# Editing a nanobody against a Bacteroidota phospholipase/carboxylesterase/thioesterase domain-containing protein

Target sequence: MSEKHNLKVEKTATYYTLGNVKTAKTIWFVLHGYGMLAKYFIKKFEPILNEETCIIAPDGLSKFYTQGFYGRVGATWMTKEDREEEIEDYINYLNKLYEVNIAENNNENVKINLLGFSQGGATVSRWAASKKITFNNLILWASVFPDDMTFDFLNNNNTFVLLGDKDEFATDKNVQTQKEVLAKSGVDFTLIKFEGAHDIPKKIILEQTQLNSWN

Starting nanobody, numbered sequentially along the chain: QVQLQESGGGLVQPGGSLRLSCAASGFTFSNHNMYWVRQAPEKGLEWVSTIDPRGGNAYYKDSVKGRFTVSRDNAKNTLYLQMNSLKPEDAAQYYCAKKPKFLEATVSENLEALYRGQGTQVTVSS

In silico complex, binder last:
Amino acid sequence: MSEKHNLKVEKTATYYTLGNVKTAKTIWFVLHGYGMLAKYFIKKFEPILNEETCIIAPDGLSKFYTQGFYGRVGATWMTKEDREEEIEDYINYLNKLYEVNIAENNNENVKINLLGFSQGGATVSRWAASKKITFNNLILWASVFPDDMTFDFLNNNNTFVLLGDKDEFATDKNVQTQKEVLAKSGVDFTLIKFEGAHDIPKKIILEQTQLNSWN
Amino acid sequence: QVQLQESGGGLVQPGGSLRLSCAASGFTFSNHNMYWVRQAPEKGLEWVSTIDPRGGNAYYKDSVKGRFTVSRDNAKNTLYLQMNSLKPEDAAQYYCAKKPKFLEATVSENLEALYRGQGTQVTVSS
Repeated sequence: MSEKHNLKVEKTATYYTLGNVKTAKTIWFVLHGYGMLAKYFIKKFEPILNEETCIIAPDGLSKFYTQGFYGRVGATWMTKEDREEEIEDYINYLNKLYEVNIAENNNENVKINLLGFSQGGATVSRWAASKKITFNNLILWASVFPDDMTFDFLNNNNTFVLLGDKDEFATDKNVQTQKEVLAKSGVDFTLIKFEGAHDIPKKIILEQTQLNSWN
Repeated sequence: QVQLQESGGGLVQPGGSLRLSCAASGFTFSNHNMYWVRQAPEKGLEWVSTIDPRGGNAYYKDSVKGRFTVSRDNAKNTLYLQMNSLKPEDAAQYYCAKKPKFLEATVSENLEALYRGQGTQVTVSS
């Protein structure tokens, strides 16, 4: 019978930016889905970039070849193995990412948007729930909240869920269950259904950013 | 019960100015984004402007940017739209709007899902 042990080590983590964090009046933290890489994911946000916006896209801490031992590489925030340890690790990582970048920003009342796509939706939700950072908008794209959360962290924040009408990521039942839980919490909640699949279309992110005053 | 009452519309010549007001009640005005939307005869609703809860950030439809200014006075529960350099294509019924607490809509129905008042008419003609 083997004995499990844990050891914390230092790790180099990679993130990418668009725009100027020092002068931005709006900072976006955008978390990719399973098997994606931040360097490509960040490009989906180019339509909303302007002189006053900075987009920050971190890679998940675990990278892997998506087929065999060569070819395309993706990243993940966690797997089923060591679930609690991996959640603690990415929360600590994202908190440090936040601290480093916010400290460089010159604006006292900078707007902070947290966006998670697919797997990144669960990640961004748990990050927000840690109560270690402040933010203005929480955006779950092609995702719903994890089923093991409470929602007291959402006071005074705007919550958005965006789902493509051809996206089978969450069942209608799961979406209805989330709506009922959020209604009981008393937080504002916006669910937008768009024409599309499991994706962030450039037209939709641009239109919703303007409509919801995300920038 | 949410109530939004627009006023300040009227007839103006091209290049003229109007200031619209919207009196709000029945909700905590200072906690909400507020919207101006407009509708020309036999056309759909068109987004004009959004302003955040504290009035620090505003967004505009490209065709009105630089000519229109949205503002709010949270102490008076009032939303404003200053419209300068008015053009014939700006003629429409103008509505003040807010999101419902639970908004569920398709992209094409986003504006239709907003709570809005009765509107105020802006007419631009020589």

All structures and binding effects here are predicted from computer models, not measured.

## Candidate 1: K99R/E104D

Both CDR3 edits preserve charge. The starting nanobody cannot be placed reliably on the target, so the old contacts are unknown. Against the start, K99R/E104D is predicted to be worse. It also lacks a dependable pose, leaving no contacts to explain the drop.

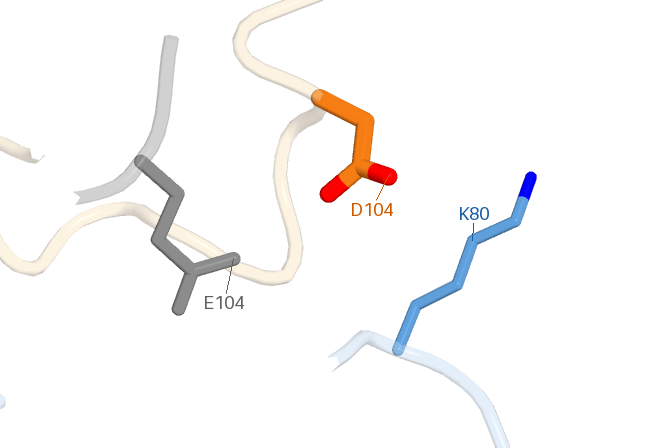
E104D near target K80, with the old binder laid onto the new pose, the old side chain gray, the new one orange and target residues blue. Throughout, dashed lines are the polar contacts of just the one model drawn; the description keeps to bonds found in a majority of the models.

## Candidate 2: G55L/F102V

CDR2 gains a leucine and CDR3 trades an aromatic ring for valine, again with no known contacts beforehand. The predicted outcome for target engagement is an improvement, making this the current lead. V102 rests against target F189, while L55 finds no consistent partner. The smaller residue may help CDR3 settle, but neither edit is tested alone.

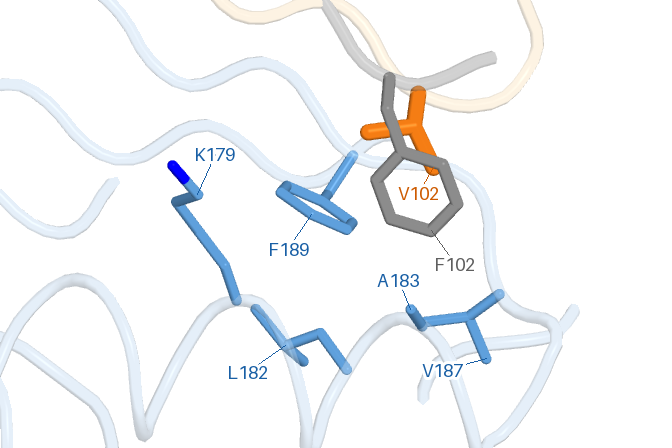
F102V among target K179, L182, A183, V187 and F189.

## Candidate 3: V102G/N110L

In CDR3, V102 contacts target F189 and N110 contacts target L211. Following these edits, the nanobody is expected to bind about as tightly as the current lead, which stays.

G102 makes a backbone hydrogen bond to target D188, and L110 only grazes target Q208 and L211. Binder T106 gains packing against target K193, but binder K101 loses its contacts with target G186 and its salt bridge to D188. The gains and losses may cancel.

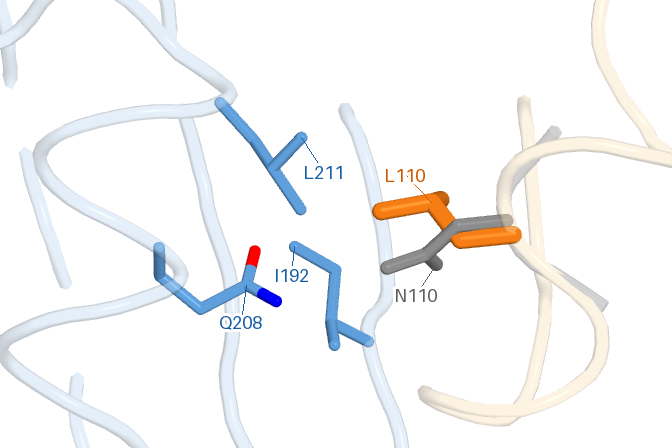
N110L beside target I192, Q208 and L211.

## Candidate 4: N33S/V102G

N33 in CDR1 hydrogen-bonds to the backbone of target N212, and V102 lies against target F189. Compared with the current lead, this pair is predicted to be far worse. No reliable pose remains. Since V102G is tolerated alongside N110L, suspicion falls on serine being too short to reach the target backbone, though N33S is not isolated.

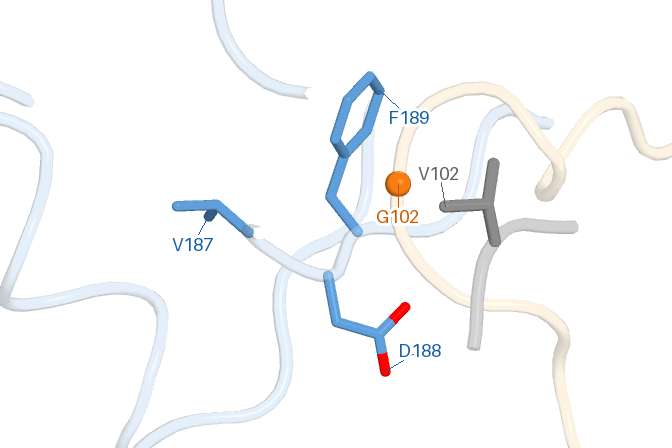
V102G beside target V187, D188 and F189.

## Candidate 5: Y35F

This removes the hydroxyl from CDR1's Y35, which lightly touches target L211 and N212. The computed result is a loss, even though F35 packs against target L211. The hydroxyl may support the nanobody's own loops, but the target contacts don't explain its value.

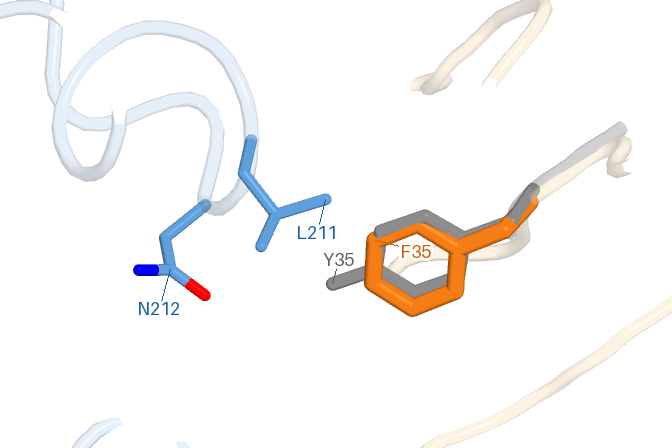
Y35F beside target L211 and N212.

## Candidate 6: Y35H

The same tyrosine, brushing target L211 and N212, becomes histidine. With Y35H, binding is expected to be much weaker, and the model no longer settles on a placement. Taken with Y35F, this suggests that both the larger ring and its hydroxyl matter.

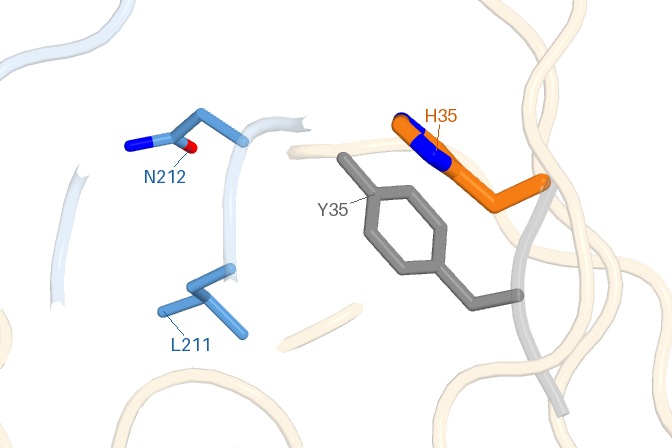
Y35H beside target L211 and N212.

## Candidate 7: K99Y/K101I

In CDR3, K99 skims target F160, T190 and N212. K101 packs against target G186 and D188, salt-bridges to D188, hydrogen-bonds to the G186 backbone and pairs main chains with F189. Against the current lead, the prediction is far worse, with no trustworthy pose. Isoleucine cannot form that salt bridge, a plausible cause, though the bulky tyrosine could also contribute.

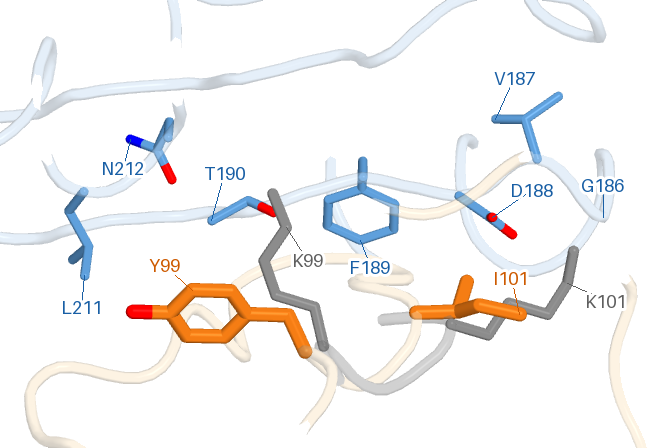
K99Y/K101I laid onto the earlier pose, near target G186 through T190, L211 and N212.

## Candidate 8: T50Y

T50 in CDR2 makes glancing contact with target Q210, L211 and S213. The modelled effect on engagement is a large loss, and the placement becomes uncertain. Tyrosine probably doesn't fit: a lightly contacting residue need not have spare room around it.

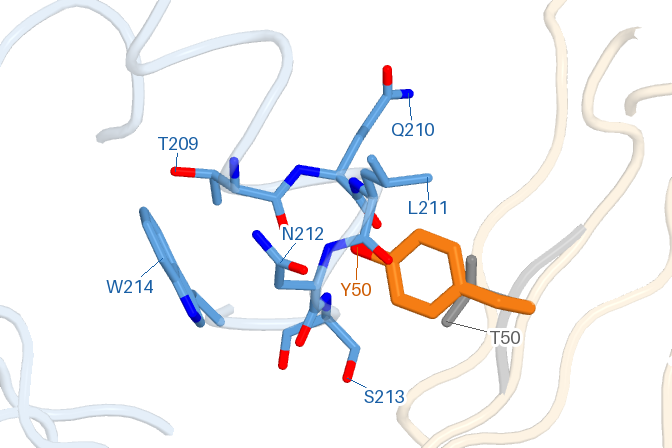
T50Y laid onto the earlier pose, beside target T209 through W214.

## Candidate 9: N57R

N57 in CDR2 only just reaches target K111 and N215. Following N57R, the nanobody is predicted to bind more tightly, and it becomes the current lead.

R57 lies against target K25 and hydrogen-bonds to its backbone and to target T26. Arginine's reach and multiple donors apparently outweigh the repulsion from nearby target K111.

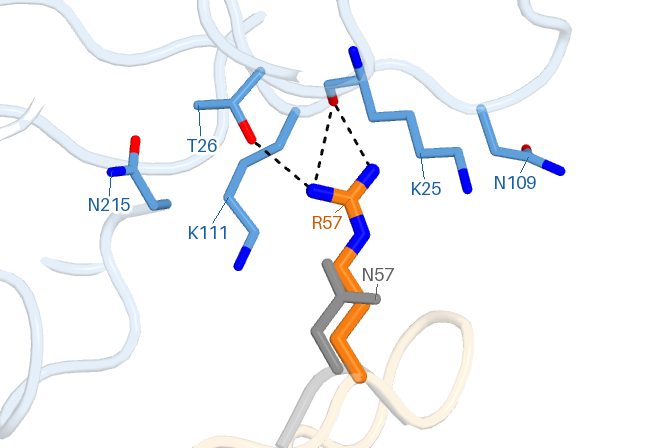
N57R among target K25, T26, N109, K111 and N215.

## Candidate 10: V102A/V107W

V102 contacts target F189, while V107, also in CDR3, packs against target F194 and pairs backbones with K193. Relative to the current lead, this candidate is computed to be far worse and has no dependable pose. Tryptophan may disrupt the backbone pairing, though reduced packing from alanine cannot be excluded.

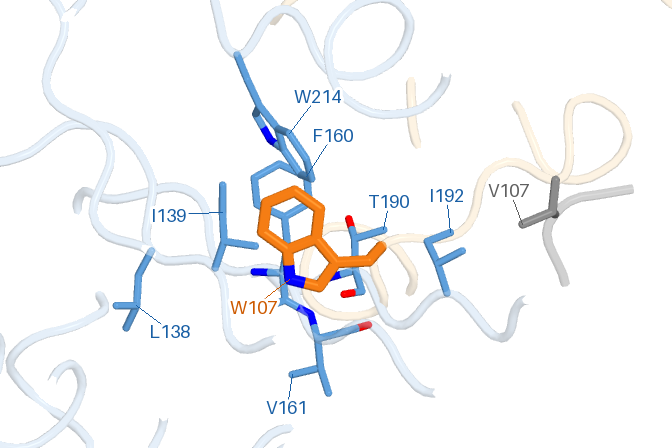
V107W laid onto the earlier pose, near target residues including F160, T190, I192 and W214.

## Candidate 11: N110D

N110 rests against target L211, and aspartate is nearly the same shape. The predicted outcome is a large loss, with no reliable placement. The likely cost is stripping water from a negative charge beside a hydrophobic side chain.

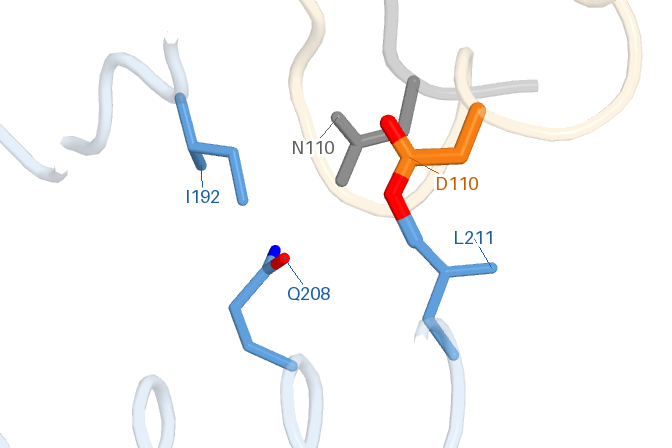
N110D beside target I192, Q208 and L211.

## Candidate 12: T106Q

T106 in CDR3 grazes target K193. After T106Q, the nanobody is expected to bind less tightly. Glutamine makes the same faint contact, so the interface offers no clear explanation.

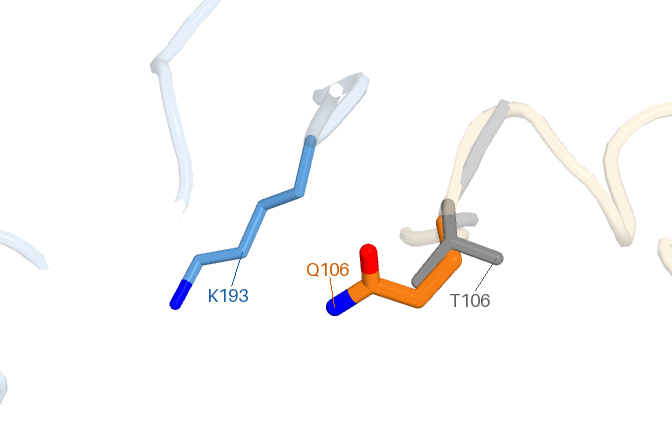
T106Q beside target K193.

## Candidate 13: R57Q

R57 hydrogen-bonds to target K25 and T26 while sitting near the like charge of K111. Against the current lead, R57Q is predicted to be worse. Q57 merely brushes target N215, suggesting that relief from repulsion does not repay the lost bonds and packing.

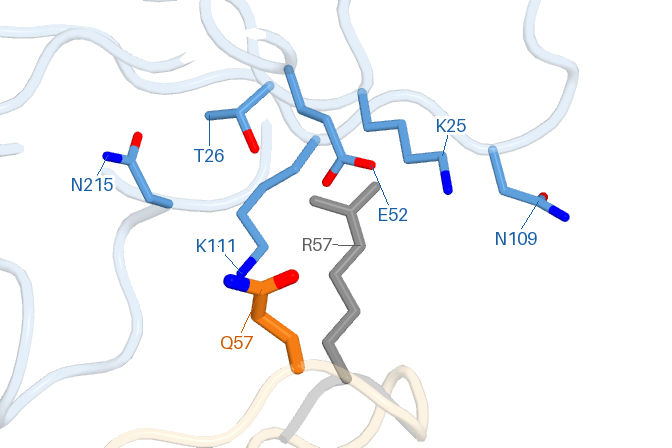
R57Q with target residues including K25, T26, K111 and N215.

## Candidate 14: R57K/Y59L

R57 engages target K25 and T26. Its CDR2 neighbor Y59 packs against target S213 and N215 and hydrogen-bonds to K111 and the N215 backbone. The computed consequence is a large loss, leaving no convincing pose. Lysine has fewer hydrogen-bonding options than arginine, and leucine lacks tyrosine's ring and hydroxyl, so either could be responsible.

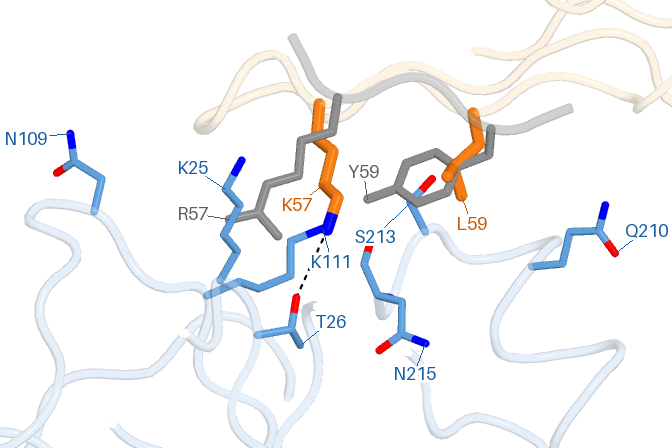
R57K/Y59L with target residues including K25, T26, K111, S213 and N215.

## Candidate 15: Y59W

Here only Y59, the partner of target K111, S213 and N215, changes. Following Y59W, predicted binding is much weaker. W59 packs against target Q210, S213 and N215 but makes neither hydrogen bond, so aromatic packing alone seems insufficient.

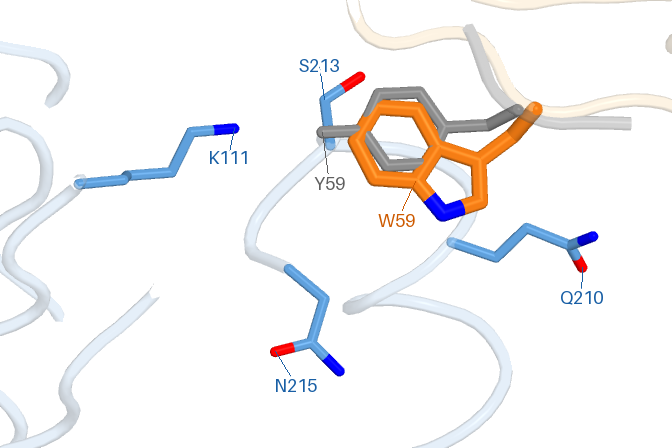
Y59W among target K111, Q210, S213 and N215.

## Candidate 16: N110Q

N110, against target L211, grows by one methylene. Compared with the current lead, N110Q is predicted to be far better, and it is kept.

Q110 packs against target I192 and L211 and hydrogen-bonds to Q208. Elsewhere, binder T50 gains a hydrogen bond to the target L211 backbone, binder K99 switches its bond from target N212 to T190, and binder Y59 loses its bond to target K111. Glutamine probably succeeds by combining reach with a neutral polar tip, which asparagine, aspartate and leucine cannot all at once supply.

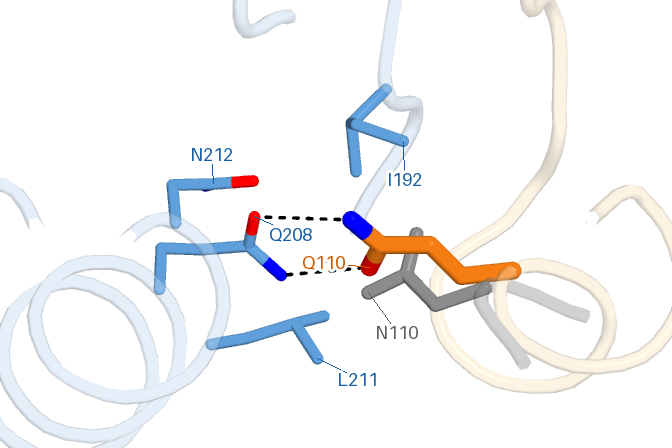
N110Q among target I192, Q208, L211 and N212.

## The final design: G55L/N57R/F102V/N110Q

Candidate 16 is the best overall, with a confidently modelled interface and far better predicted binding than the start.

Final sequence: QVQLQESGGGLVQPGGSLRLSCAASGFTFSNHNMYWVRQAPEKGLEWVSTIDPRLGRAYYKDSVKGRFTVSRDNAKNTLYLQMNSLKPEDAAQYYCAKKPKVLEATVSEQLEALYRGQGTQVTVSS

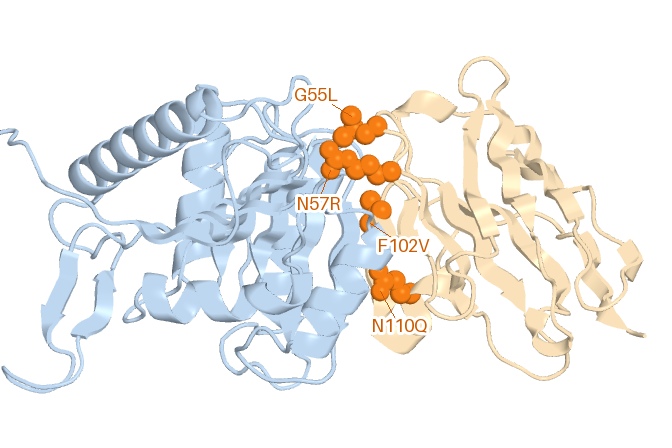
The final complex, with the target pale blue, the binder pale orange and side chains that differ from the start as orange spheres.

## What this target wants

The predictions favor a CDR3 that runs along the target's F189 to F194 strand, pairing backbones through binder K101, L103, A105 and V107. Compact hydrophobic valines at binder 102 and 107 meet target F189 and F194, while binder K101 and E104 form salt bridges to target D188 and K179. At binder 110, glutamine offers the preferred mix of packing and hydrogen bonding.

Around the target's C-terminal stretch, the models favor binder N33 and T50 for bonds to the backbone, framework W47 for packing, and tyrosines at 35 and 59. Binder R57 reaches target K25 and T26, binder D52 pairs with target K111, and binder L55 now rests against target N109 and K111.

On the binder, the predictions argue against tyrosine's bulk at 50, negative charge at 110, shorter amides at 57, glutamine at 106 and substitute aromatics at 35 or 59. Shortening N33, replacing the lysines at 99 and 101, or enlarging V107 also looks risky, though that evidence comes only from paired edits.